# An antibody Fv against a bacterial cation transport regulator

Our target was a bacterial cation transport regulator: MPYDSRDDIPDSARKVLPPHARTIYKEAFNSAWDEYDKPGDRRGDSSREETGHAVAWKAVEAKYKKGDDGNWHPKS

Our starting binder was this antibody Fv: VH: EVQLVQSGAEVKKPGSSVKVSCKASGYNTDDLHISWVRQAPGQGLEWMGEIIAVLDIIYYAQKFQGRVTITADESTSTAYMELSSLRSEDTAVYYCARRVYIGGRAFLYWGQGTLVTVSS VL: NFMLTQPHSVSESPGKTVTISCTRSSGSVSNYYFQWYQQRPGSAPTTVIYRDTDRQSGVPDRFSGSIDSSSNSASLTISGLKTEDEADYYCQSYDKSIKVSVFGGGTKLTVL

Co-folded model of the target and the binder:
Amino acid sequence: MPYDSRDDIPDSARKVLPPHARTIYKEAFNSAWDEYDKPGDRRGDSSREETGHAVAWKAVEAKYKKGDDGNWHPKS
Amino acid sequence: EVQLVQSGAEVKKPGSSVKVSCKASGYNTDDLHISWVRQAPGQGLEWMGEIIAVLDIIYYAQKFQGRVTITADESTSTAYMELSSLRSEDTAVYYCARRVYIGGRAFLYWGQGTLVTVSS
Amino acid sequence: NFMLTQPHSVSESPGKTVTISCTRSSGSVSNYYFQWYQQRPGSAPTTVIYRDTDRQSGVPDRFSGSIDSSSNSASLTISGLKTEDEADYYCQSYDKSIKVSVFGGGTKLTVL
């Protein structure tokens, strides 16, 4: 399901991503989630949600990298 | 409360360019997802394009591709629309609007509009 | 690629009910959200209805939205018409295949 705020994204992302990377995650997920259909009876489609999270992480990885501490940092 | 504040009215000559700004303030402004919509006198609303600033994604309506450039400055929460090679038929009010994904891709917040008059 | 067709104008008396239609040229209305915007003369548009039926904050409940699969249309219904409802009304939907927003041509509501 779409996220309203960068603070509403899953705990596994929110806890390791700095604020700007959380915004990237949220926008990429929301864009992928609502690409084709109304959210009517399809809200529970696990394939759609998995795809959304994969897209969101790809968007984050375009600008950020995971550090040795497990937290994400801008690419230099 | 979300607010979108646009730059002031402009009078331009044919063949010149105009750049209109749209500053977002209020809740969730880290997320610059801004569309540009224009309205010629006595005419309807016409979507021109949009930017999703944080993703570096920009979409343009086919009619304006090649003449419109949409940019953003995330550090100031400001989006810009530049229209080049202006003609008299480009006389219009130019609106920015914030698209809200959770609202079914609705434009829930609108700027006050910027009148651009193109006259010789 | 689709178009949204609205009547050019509608008129009705205060206290009555008016319905403004928005017909989608292709693709089912059941698969796409519709929005409605009100624009008074000299003012920016404001959102009235989003997601087919949801009212924006501050919009009176006499404004309602609906969809009809048989006519492939969305509708804005205004009951208990007031003179302040006199405005232009635009429907809008999103064409996800080419990533563009599509507006209807607008309907001028006159309250006599």
């Amino acid at each position: 399901m779409p996220y309203d705020s960068r603070d509403d994204i899953p705990d596994s992302a929110r806890k390791v991503l700095p604020p700007h990377a959380r915004t990237i995650y949220k926008e990429a997920f929301n864009s992928a989630w609502d690409e084709y259909d109304k959210p009517g009876d399809r809200r529970g489609d696990s394939s759609r949600e998995e795809t959304g999270h994969a897209v969101a992480w790809k968007a984050v990885e375009a600008k950020y990298k995971k550090g040795d501490d497990g937290n994400w940092h801008p690419k230099s | 409360e979300v607010q979108l504040v646009q730059s002031g009215a402009e009078v331009k000559k044919p063949g010149s360019s105009v750049k209109v700004s749209c500053k977002a303030s209020g809740y969730n402004t880290d997320d610059l997802h801004i569309s540009w919509v224009r309205q010629a006198p006595g005419q309807g609303l016409e979507w021109m394009g949009e930017i999703i600033a944080v993703l570096d994604i920009i979409y343009y309506a086919q009619k304006f591709q090649g003449r419109v450039t949409i940019t953003a400055d995330e550090s100031t929460s400001t989006a810009y629309m530049e229209l080049s090679s202006l003609r008299s038929e480009d006389t219009a009010v130019y609106y920015c609007a914030r698209r809200v994904y959770i609202g079914g891709r609705a434009f829930l917040y609108w700027g006050q509009g910027t009148l651009v008059t193109v006259s010789s | 690629n689709f178009m949204l067709t609205q009547p050019h104008s509608v008129s009705e008396s205060p206290g009555k009910t008016v319905t403004i239609s928005c017909t989608r040229s292709s693709g089912s209305v059941s698969n796409y959200y519709f929005q409605w915007y009100q624009q008074r003369p000299g003012s920016a548009p404001t959102t009235v209805i989003y997601r087919d039926t949801d009212r924006q904050s501050g919009v009176p409940d006499r404004f309602s939205g609906s969809i009809d699969s048989s006519s492939n249309s969305a509708s804005l219904t205004i009951s208990g018409l007031k003179t302040e409802d006199e405005a232009d009304y635009y429907c809008q939907s999103y064409d996800k295949s080419i990533k563009v927003s599509v507006f209807g041509g607008g309907t001028k509501l006159t309250v006599l």

Residues were numbered sequentially along each chain. Every structure and binding outcome here was a computer prediction, and nothing was measured.

Let's begin with the site. The target offered a helical face from His20 to Glu35, flanked by its N-terminal residues, Lys38 and Lys63. Heavy-chain Val54 and Leu55 lay against the helix around Ile24, while heavy-chain Asp30, Asp31 and Asp56 paired with target Arg6, Lys26 and Lys63. The light chain met Glu35 and Lys38. Each mutant was compared with the best design so far, the baseline.

## Heavy-chain p.Gly103Arg

Predicted binding improved after p.Gly103Arg, and this mutant became the baseline. Neither residue made a steady target contact from this CDR-H3 position. Elsewhere, heavy-chain Asn28 moved its hydrogen bond from target Asp4 to Arg6. Replacing a flexible glycine may have restrained the loop, but the contacts gave no clear explanation.

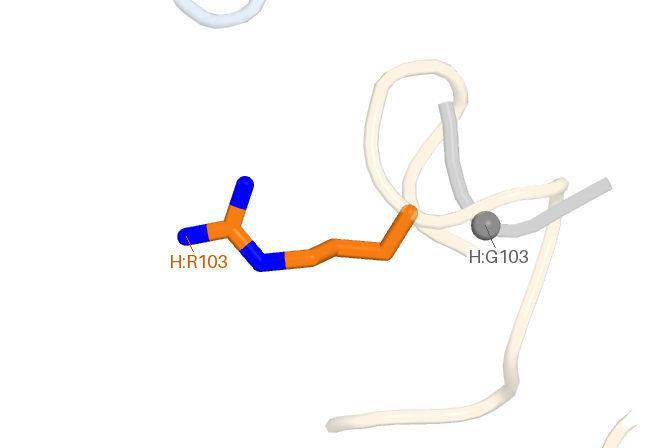
Heavy-chain p.Gly103Arg, with the old residue gray and the new one orange; target residues, blue in other close-ups, were too distant to draw. The close-ups each come from a single predicted structure, whose polar contacts are dashed; the description keeps to bonds found in a majority of the models.

## Heavy-chain p.Tyr101Arg

With p.Tyr101Arg, computed binding came out far weaker than for the baseline. The CDR-H3 tyrosine had rested against target Asn30. Arginine kept that contact, reached Ser31 and formed salt bridges with Glu27 and Asp34. However, heavy-chain His33 lost its hydrogen bond to Glu27, and heavy-chain Asn28 let go of Arg6. Those losses may have outweighed the new charge pairs.

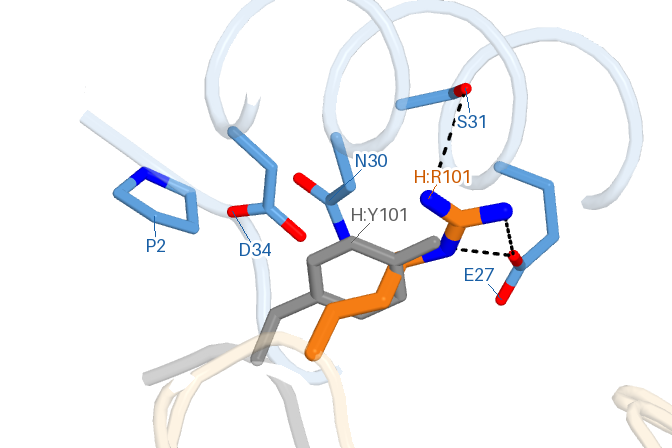
Heavy-chain p.Tyr101Arg with target Glu27, Asn30, Ser31 and Asp34.

## Light-chain p.Tyr32Gln, p.Tyr94Phe and p.Lys96Leu

Together, p.Tyr32Gln, p.Tyr94Phe and p.Lys96Leu yielded a binder predicted to match the baseline, and were not kept. Position 32 gave up its backbone hydrogen bond to target Lys38, and position 94 remained without a steady partner. Leu96 lay against target Asp34, as the lysine had, and also against Glu35. This edge seemed tolerant.

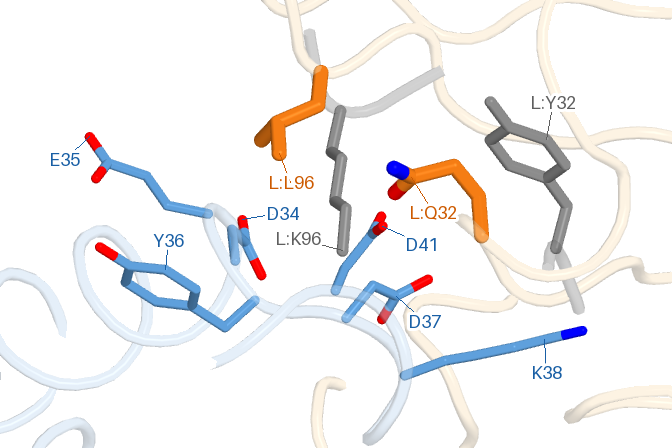
Light-chain p.Lys96Leu and p.Tyr32Gln with target Asp34, Glu35, Asp37 and Lys38.

## Heavy-chain p.His33Tyr

Modelled binding deteriorated after p.His33Tyr. In CDR-H1, histidine had both touched target Glu27 and hydrogen-bonded to it, whereas tyrosine only grazed it. Tyrosine can donate a hydrogen bond too, but its longer reach probably put the donor in an unsuitable place.

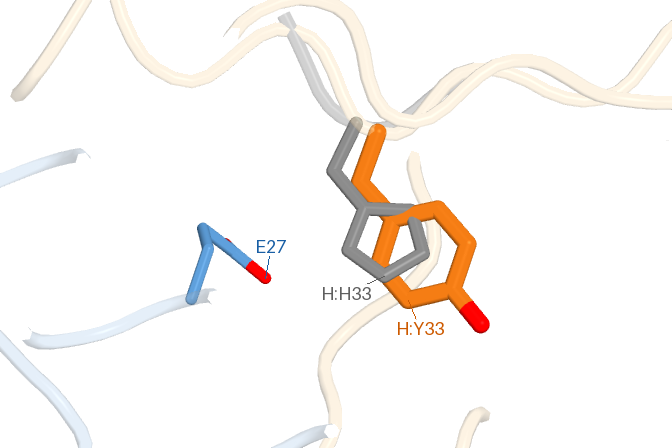
Heavy-chain p.His33Tyr beside target Glu27.

## Heavy-chain p.Asp31Gln

With p.Asp31Gln, predicted binding came out weaker than for the baseline. This CDR-H1 aspartate had touched target Thr23 and formed a salt bridge with Lys26, while sitting near the like charge of Glu27. Glutamine removed that repulsion but made only a hydrogen bond to Lys26. The bridge was apparently worth its awkward neighbour.

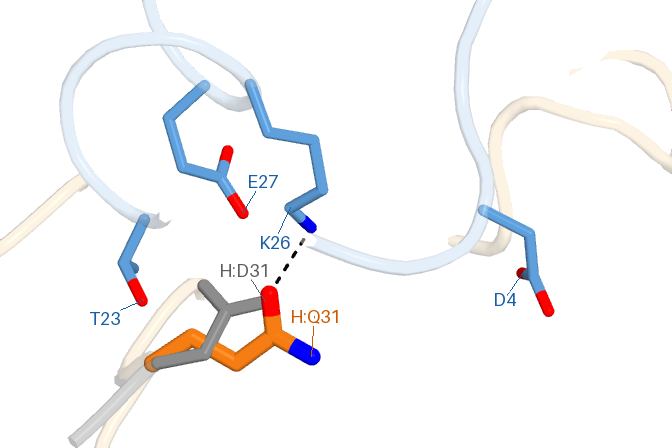
Heavy-chain p.Asp31Gln with target Thr23, Lys26 and Glu27.

## Heavy-chain p.Ile57Thr

The change p.Ile57Thr yielded a binder computed to be equivalent to the baseline, which stayed in place. Neither side chain engaged the target steadily from this CDR-H2 position, so the added polarity presumably mattered little.

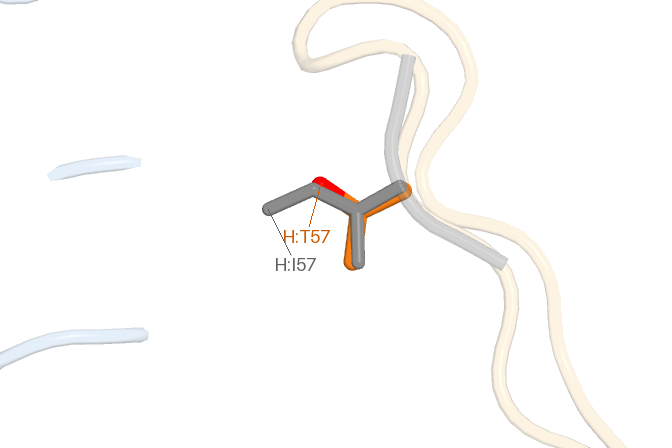
Heavy-chain p.Ile57Thr, with no target residue near enough to draw.

## Heavy-chain p.Asp30Gln and p.His33Asn, light-chain p.Lys99Ala

Expected binding deteriorated after p.Asp30Gln, p.His33Asn and p.Lys99Ala. Heavy-chain Asp30 had made a salt bridge with target Arg6 and hydrogen bonds to His20 and Thr23; neutral glutamine merely leaned on Arg6. Asn33 scarcely reached target Glu27, and light-chain position 99 had no steady contact either way. The CDR-H1 losses were the likely cause, though their shares could not be separated.

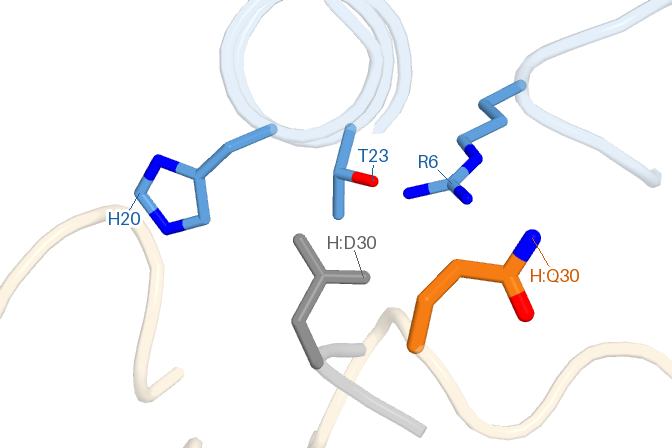
Heavy-chain p.Asp30Gln with target Arg6, His20 and Thr23.

## Heavy-chain p.His33Ile, p.Arg99Gly and p.Arg105Gln

With p.His33Ile, p.Arg99Gly and p.Arg105Gln, modelled binding came out weaker than for the baseline. Isoleucine still touched target Glu27 but could not supply histidine's hydrogen bond. Neither CDR-H3 arginine had held a steady contact; Gly99 made none, while Gln105 gained a hydrogen bond to target Asp34. Losing the histidine, or positive charge near an acidic surface, could have been responsible.

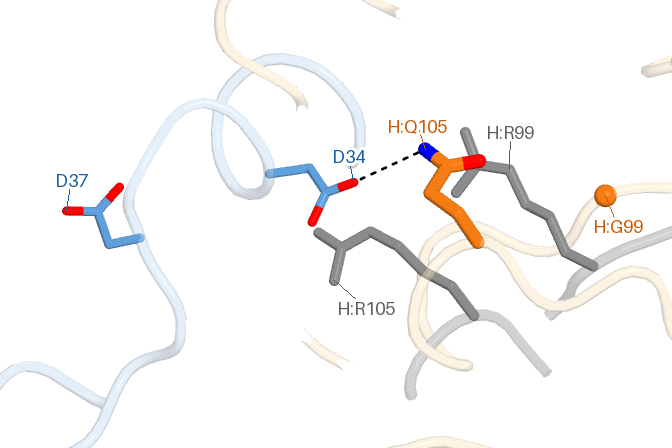
Heavy-chain p.Arg105Gln and p.Arg99Gly with target Asp34 and Asp37.

## Heavy-chain p.Ile102Asn

In CDR-H3, p.Ile102Asn yielded about the same predicted affinity as the baseline and was not kept. Isoleucine had lain against target Pro2 and Asp4. Asparagine retained Pro2 and hydrogen-bonded through its backbone to Asp34. The pose shifted, with heavy-chain Arg99 gaining a salt bridge to Asp34 while CDR-H1 lost bonds to Arg6 and His20. The exchanges seemed to cancel.

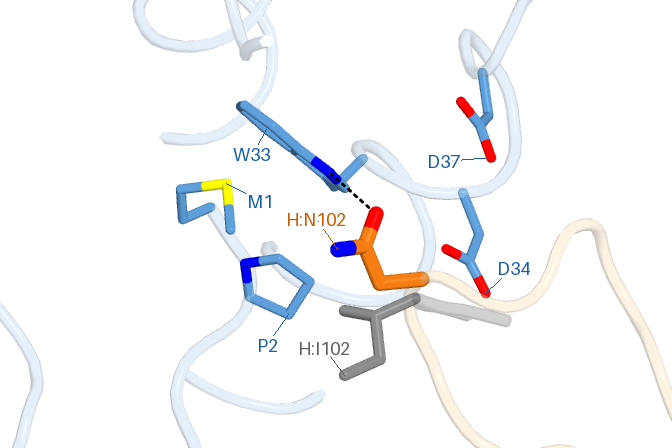
Heavy-chain p.Ile102Asn, the old binder overlaid on the new pose, with target Pro2 and Asp34.

## Heavy-chain p.Val54Ile

Computed binding deteriorated after p.Val54Ile. Both residues nestled against target His20, Thr23, Ile24 and Glu27, but the backbone hydrogen bond from this CDR-H2 position to target Lys63 disappeared. The fit was perhaps so snug that one extra carbon displaced the loop.

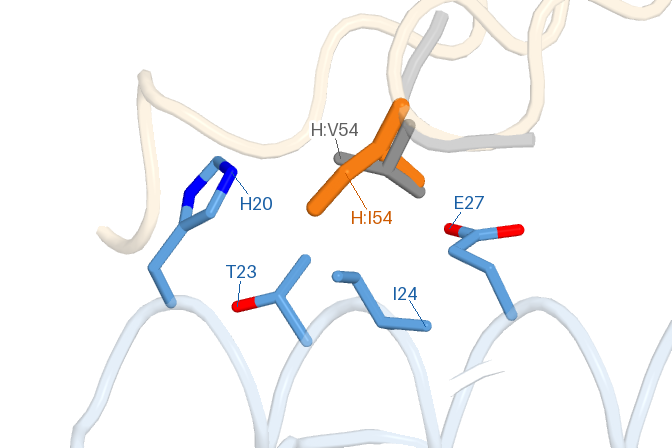
Heavy-chain p.Val54Ile with target His20, Thr23, Ile24 and Glu27.

## Heavy-chain p.Asp30Glu and p.Asp31Tyr

With p.Asp30Glu and p.Asp31Tyr, predicted binding came out far weaker than for the baseline. Glutamate preserved the salt bridge to target Arg6 but lost the hydrogen bonds to His20 and Thr23. Tyrosine gave up the bridge to Lys26 and hardly brushed it. Both length and charge seemed to matter for this CDR-H1 pair.

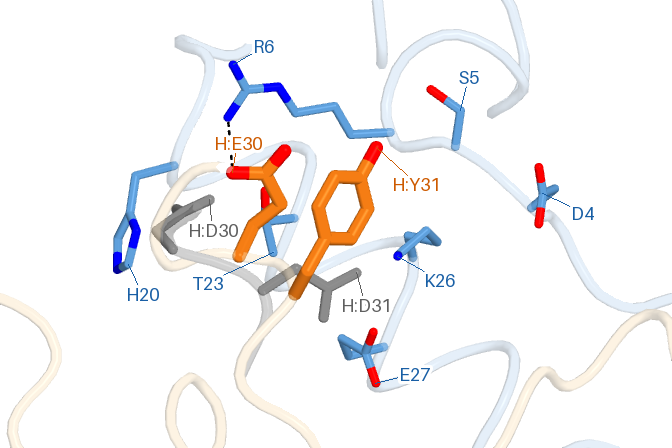
Heavy-chain p.Asp30Glu and p.Asp31Tyr with target Arg6, His20, Thr23 and Lys26.

## Light-chain p.Asp52Ile

The change p.Asp52Ile yielded a binder modelled as equivalent to the baseline and was left behind. This CDR-L2 position exchanged a salt bridge with target Lys38 for nonpolar contact with Pro39. CDR-L1 lost backbone bonds to Lys38, while light-chain Tyr94 gained a hydrogen bond to Asp34. The hold on Lys38 looked replaceable.

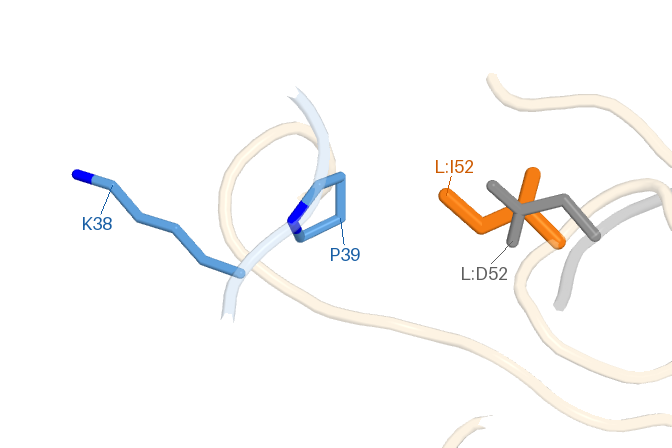
Light-chain p.Asp52Ile with target Lys38 and Pro39.

## Heavy-chain p.Asp30Gln, light-chain p.Ser30Trp and p.Tyr33Trp

Predicted binding deteriorated after p.Asp30Gln, p.Ser30Trp and p.Tyr33Trp. Light-chain Trp33 spread over target Asp37, Lys38 and Pro39, where tyrosine had covered only Lys38. Light-chain Trp30, like serine, just skimmed Lys38. Heavy-chain Gln30 again lost the polar links to Arg6, His20 and Thr23, and the broader aromatic contact apparently did not compensate.

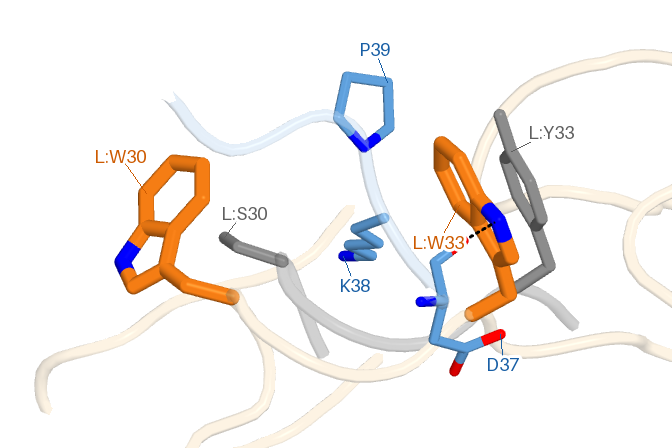
Light-chain p.Tyr33Trp and p.Ser30Trp with target Asp37, Lys38 and Pro39.

## Heavy-chain p.Tyr101Arg, p.Gly104His and p.Ala106Leu

With p.Tyr101Arg, p.Gly104His and p.Ala106Leu, computed binding came out stronger, giving us a new baseline. The pose shifted. Position 101 left target Asn30 to rest on Pro2 and form a salt bridge with Asp34. Positions 104 and 106 had lacked steady contacts. Now His104 touched target Met1, hydrogen-bonded to the backbone of Pro2 and used its own backbone to bond to Asp4, while Leu106 grazed Asp34.

Recall that p.Tyr101Arg alone had fared far worse. Its companions may have seated the loop so that arginine fitted, but no single change could claim the gain.

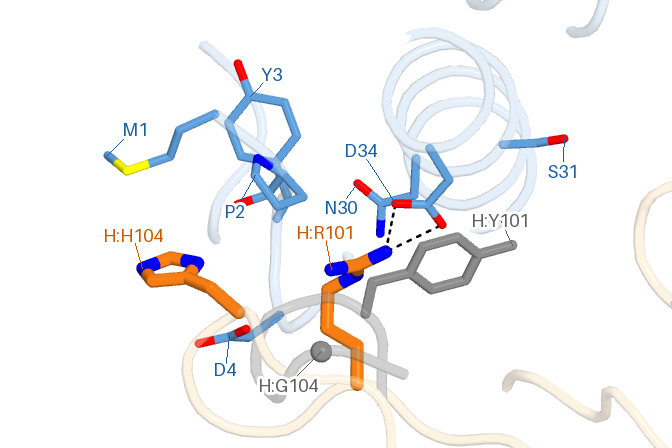
Heavy-chain p.Tyr101Arg and p.Gly104His with target Met1, Pro2, Asp4, Asn30 and Asp34.

## Heavy-chain p.Asp31His and p.Leu55Trp, light-chain p.Lys96Tyr

Expected binding deteriorated sharply after p.Asp31His, p.Leu55Trp and p.Lys96Tyr. Heavy-chain Asp31 and light-chain Lys96 had formed salt bridges with target Lys26 and Glu35, and heavy-chain Leu55 had fitted against Ile24, Glu27 and Ala28. The mutant could not be placed reliably on the target, so its contacts were unknown. Lost charge pairs and crowding by tryptophan were both plausible causes.

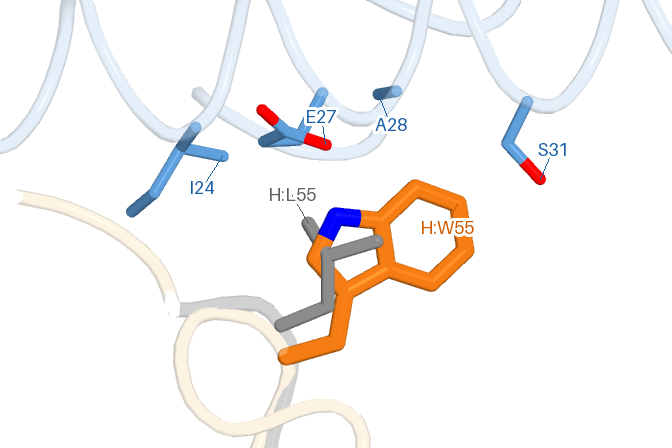
Heavy-chain p.Leu55Trp with target Ile24, Glu27, Ala28 and Ser31.

## Heavy-chain p.Val54Gln and p.Ile102His

With p.Val54Gln and p.Ile102His, modelled binding came out far weaker than for the baseline. Valine had contacted target His20, Thr23, Ile24 and Glu27, and glutamine retained only Thr23. Position 102 hardly met target Asp4 before or after. Suspicion therefore fell on the long, polar glutamine in a spot suited to a compact nonpolar residue.

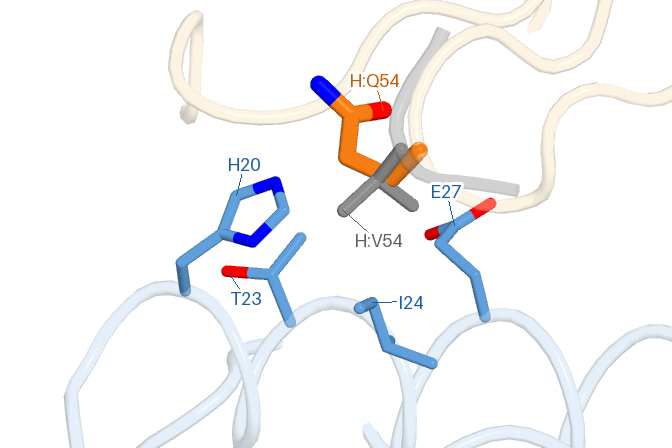
Heavy-chain p.Val54Gln with target His20, Thr23, Ile24 and Glu27.

## Light-chain p.Val29Tyr and p.Ser30Gly

Together, p.Val29Tyr and p.Ser30Gly yielded a binder predicted to be tighter, which became the baseline. Position 29 had no steady target contact in either form, position 30 lost a faint touch on target Pro39, and light-chain Tyr33 lost a hydrogen bond to the backbone of Asp37. These contacts did not explain the gain, although CDR-L1 may have settled differently.

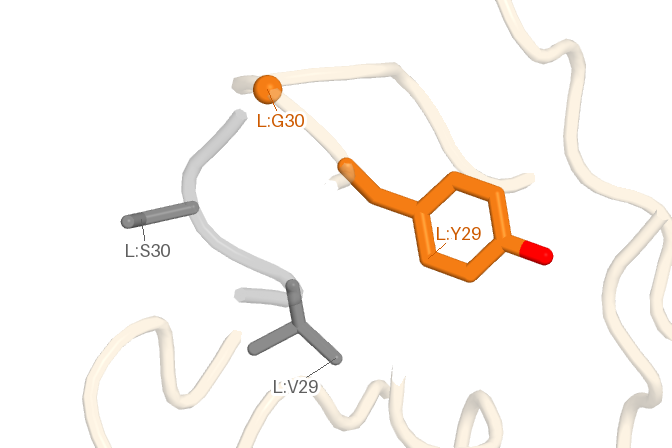
Light-chain p.Ser30Gly and p.Val29Tyr, the old binder overlaid on the new pose, with no target residue near enough to draw.

## Heavy-chain p.His104Gly, light-chain p.Tyr29Val

Computed binding deteriorated after the reversions p.His104Gly and p.Tyr29Val. Glycine kept the backbone hydrogen bond to target Asp4 but, lacking a side chain, lost Met1 and Pro2. Valine brushed target Lys38, where tyrosine had made no steady contact. This suggested a role for the histidine ring without isolating it.

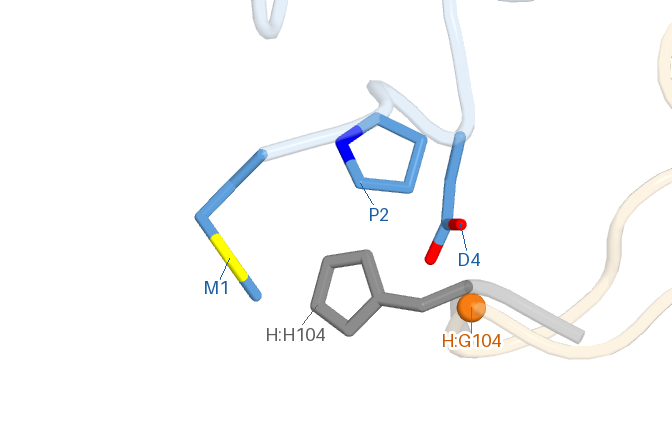
Heavy-chain p.His104Gly with target Met1, Pro2 and Asp4.

## The resulting design

The best design carried heavy-chain p.Tyr101Arg, p.Gly103Arg, p.Gly104His and p.Ala106Leu, with light-chain p.Val29Tyr and p.Ser30Gly. Its predicted binding was far better than at the start, and its interface was modelled with confidence.

Here was its sequence: VH: EVQLVQSGAEVKKPGSSVKVSCKASGYNTDDLHISWVRQAPGQGLEWMGEIIAVLDIIYYAQKFQGRVTITADESTSTAYMELSSLRSEDTAVYYCARRVRIRHRLFLYWGQGTLVTVSS VL: NFMLTQPHSVSESPGKTVTISCTRSSGSYGNYYFQWYQQRPGSAPTTVIYRDTDRQSGVPDRFSGSIDSSSNSASLTISGLKTEDEADYYCQSYDKSIKVSVFGGGTKLTVL

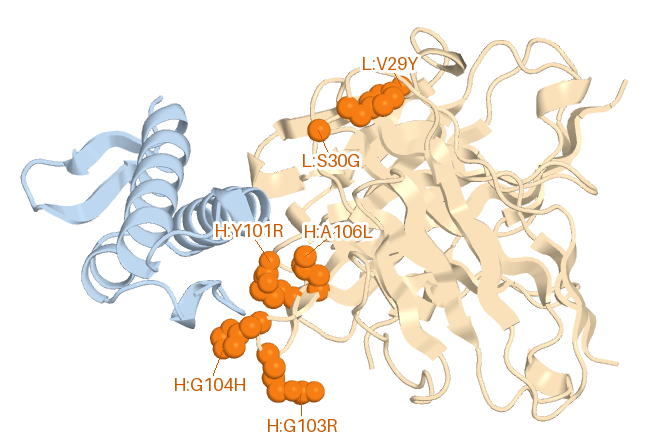
The final complex, with the target pale blue, the binder pale orange and the changed side chains as orange spheres.

## What this target wanted

So what did the predictions favor? First, they favored short acidic side chains at heavy-chain positions 30 and 31, facing target Arg6, Thr23 and Lys26. Heavy-chain His33 was also worth keeping: every mutant that replaced it fared worse, although it was not among the final contacts.

Second, they favored aliphatic residues against the helix around target Ile24, namely heavy-chain Val54 and, on thinner evidence, Leu55. Nearby, heavy-chain Ile52, Asp56 and Glu74 met target Glu27, Lys63 and His20, but were never varied.

Third, they favored a basic CDR-H3, with Arg99 and Arg101 pairing with target Asp34, and His104 and the backbone of Arg103 holding the target's N-terminus. The light chain, whose Tyr33 and Arg51 ended up on target Asp37, seemed more forgiving.

The predictions argued against enlarging heavy-chain Val54, against neutralizing or lengthening the CDR-H1 aspartates, and against introducing heavy-chain Arg101 without its accompanying loop changes.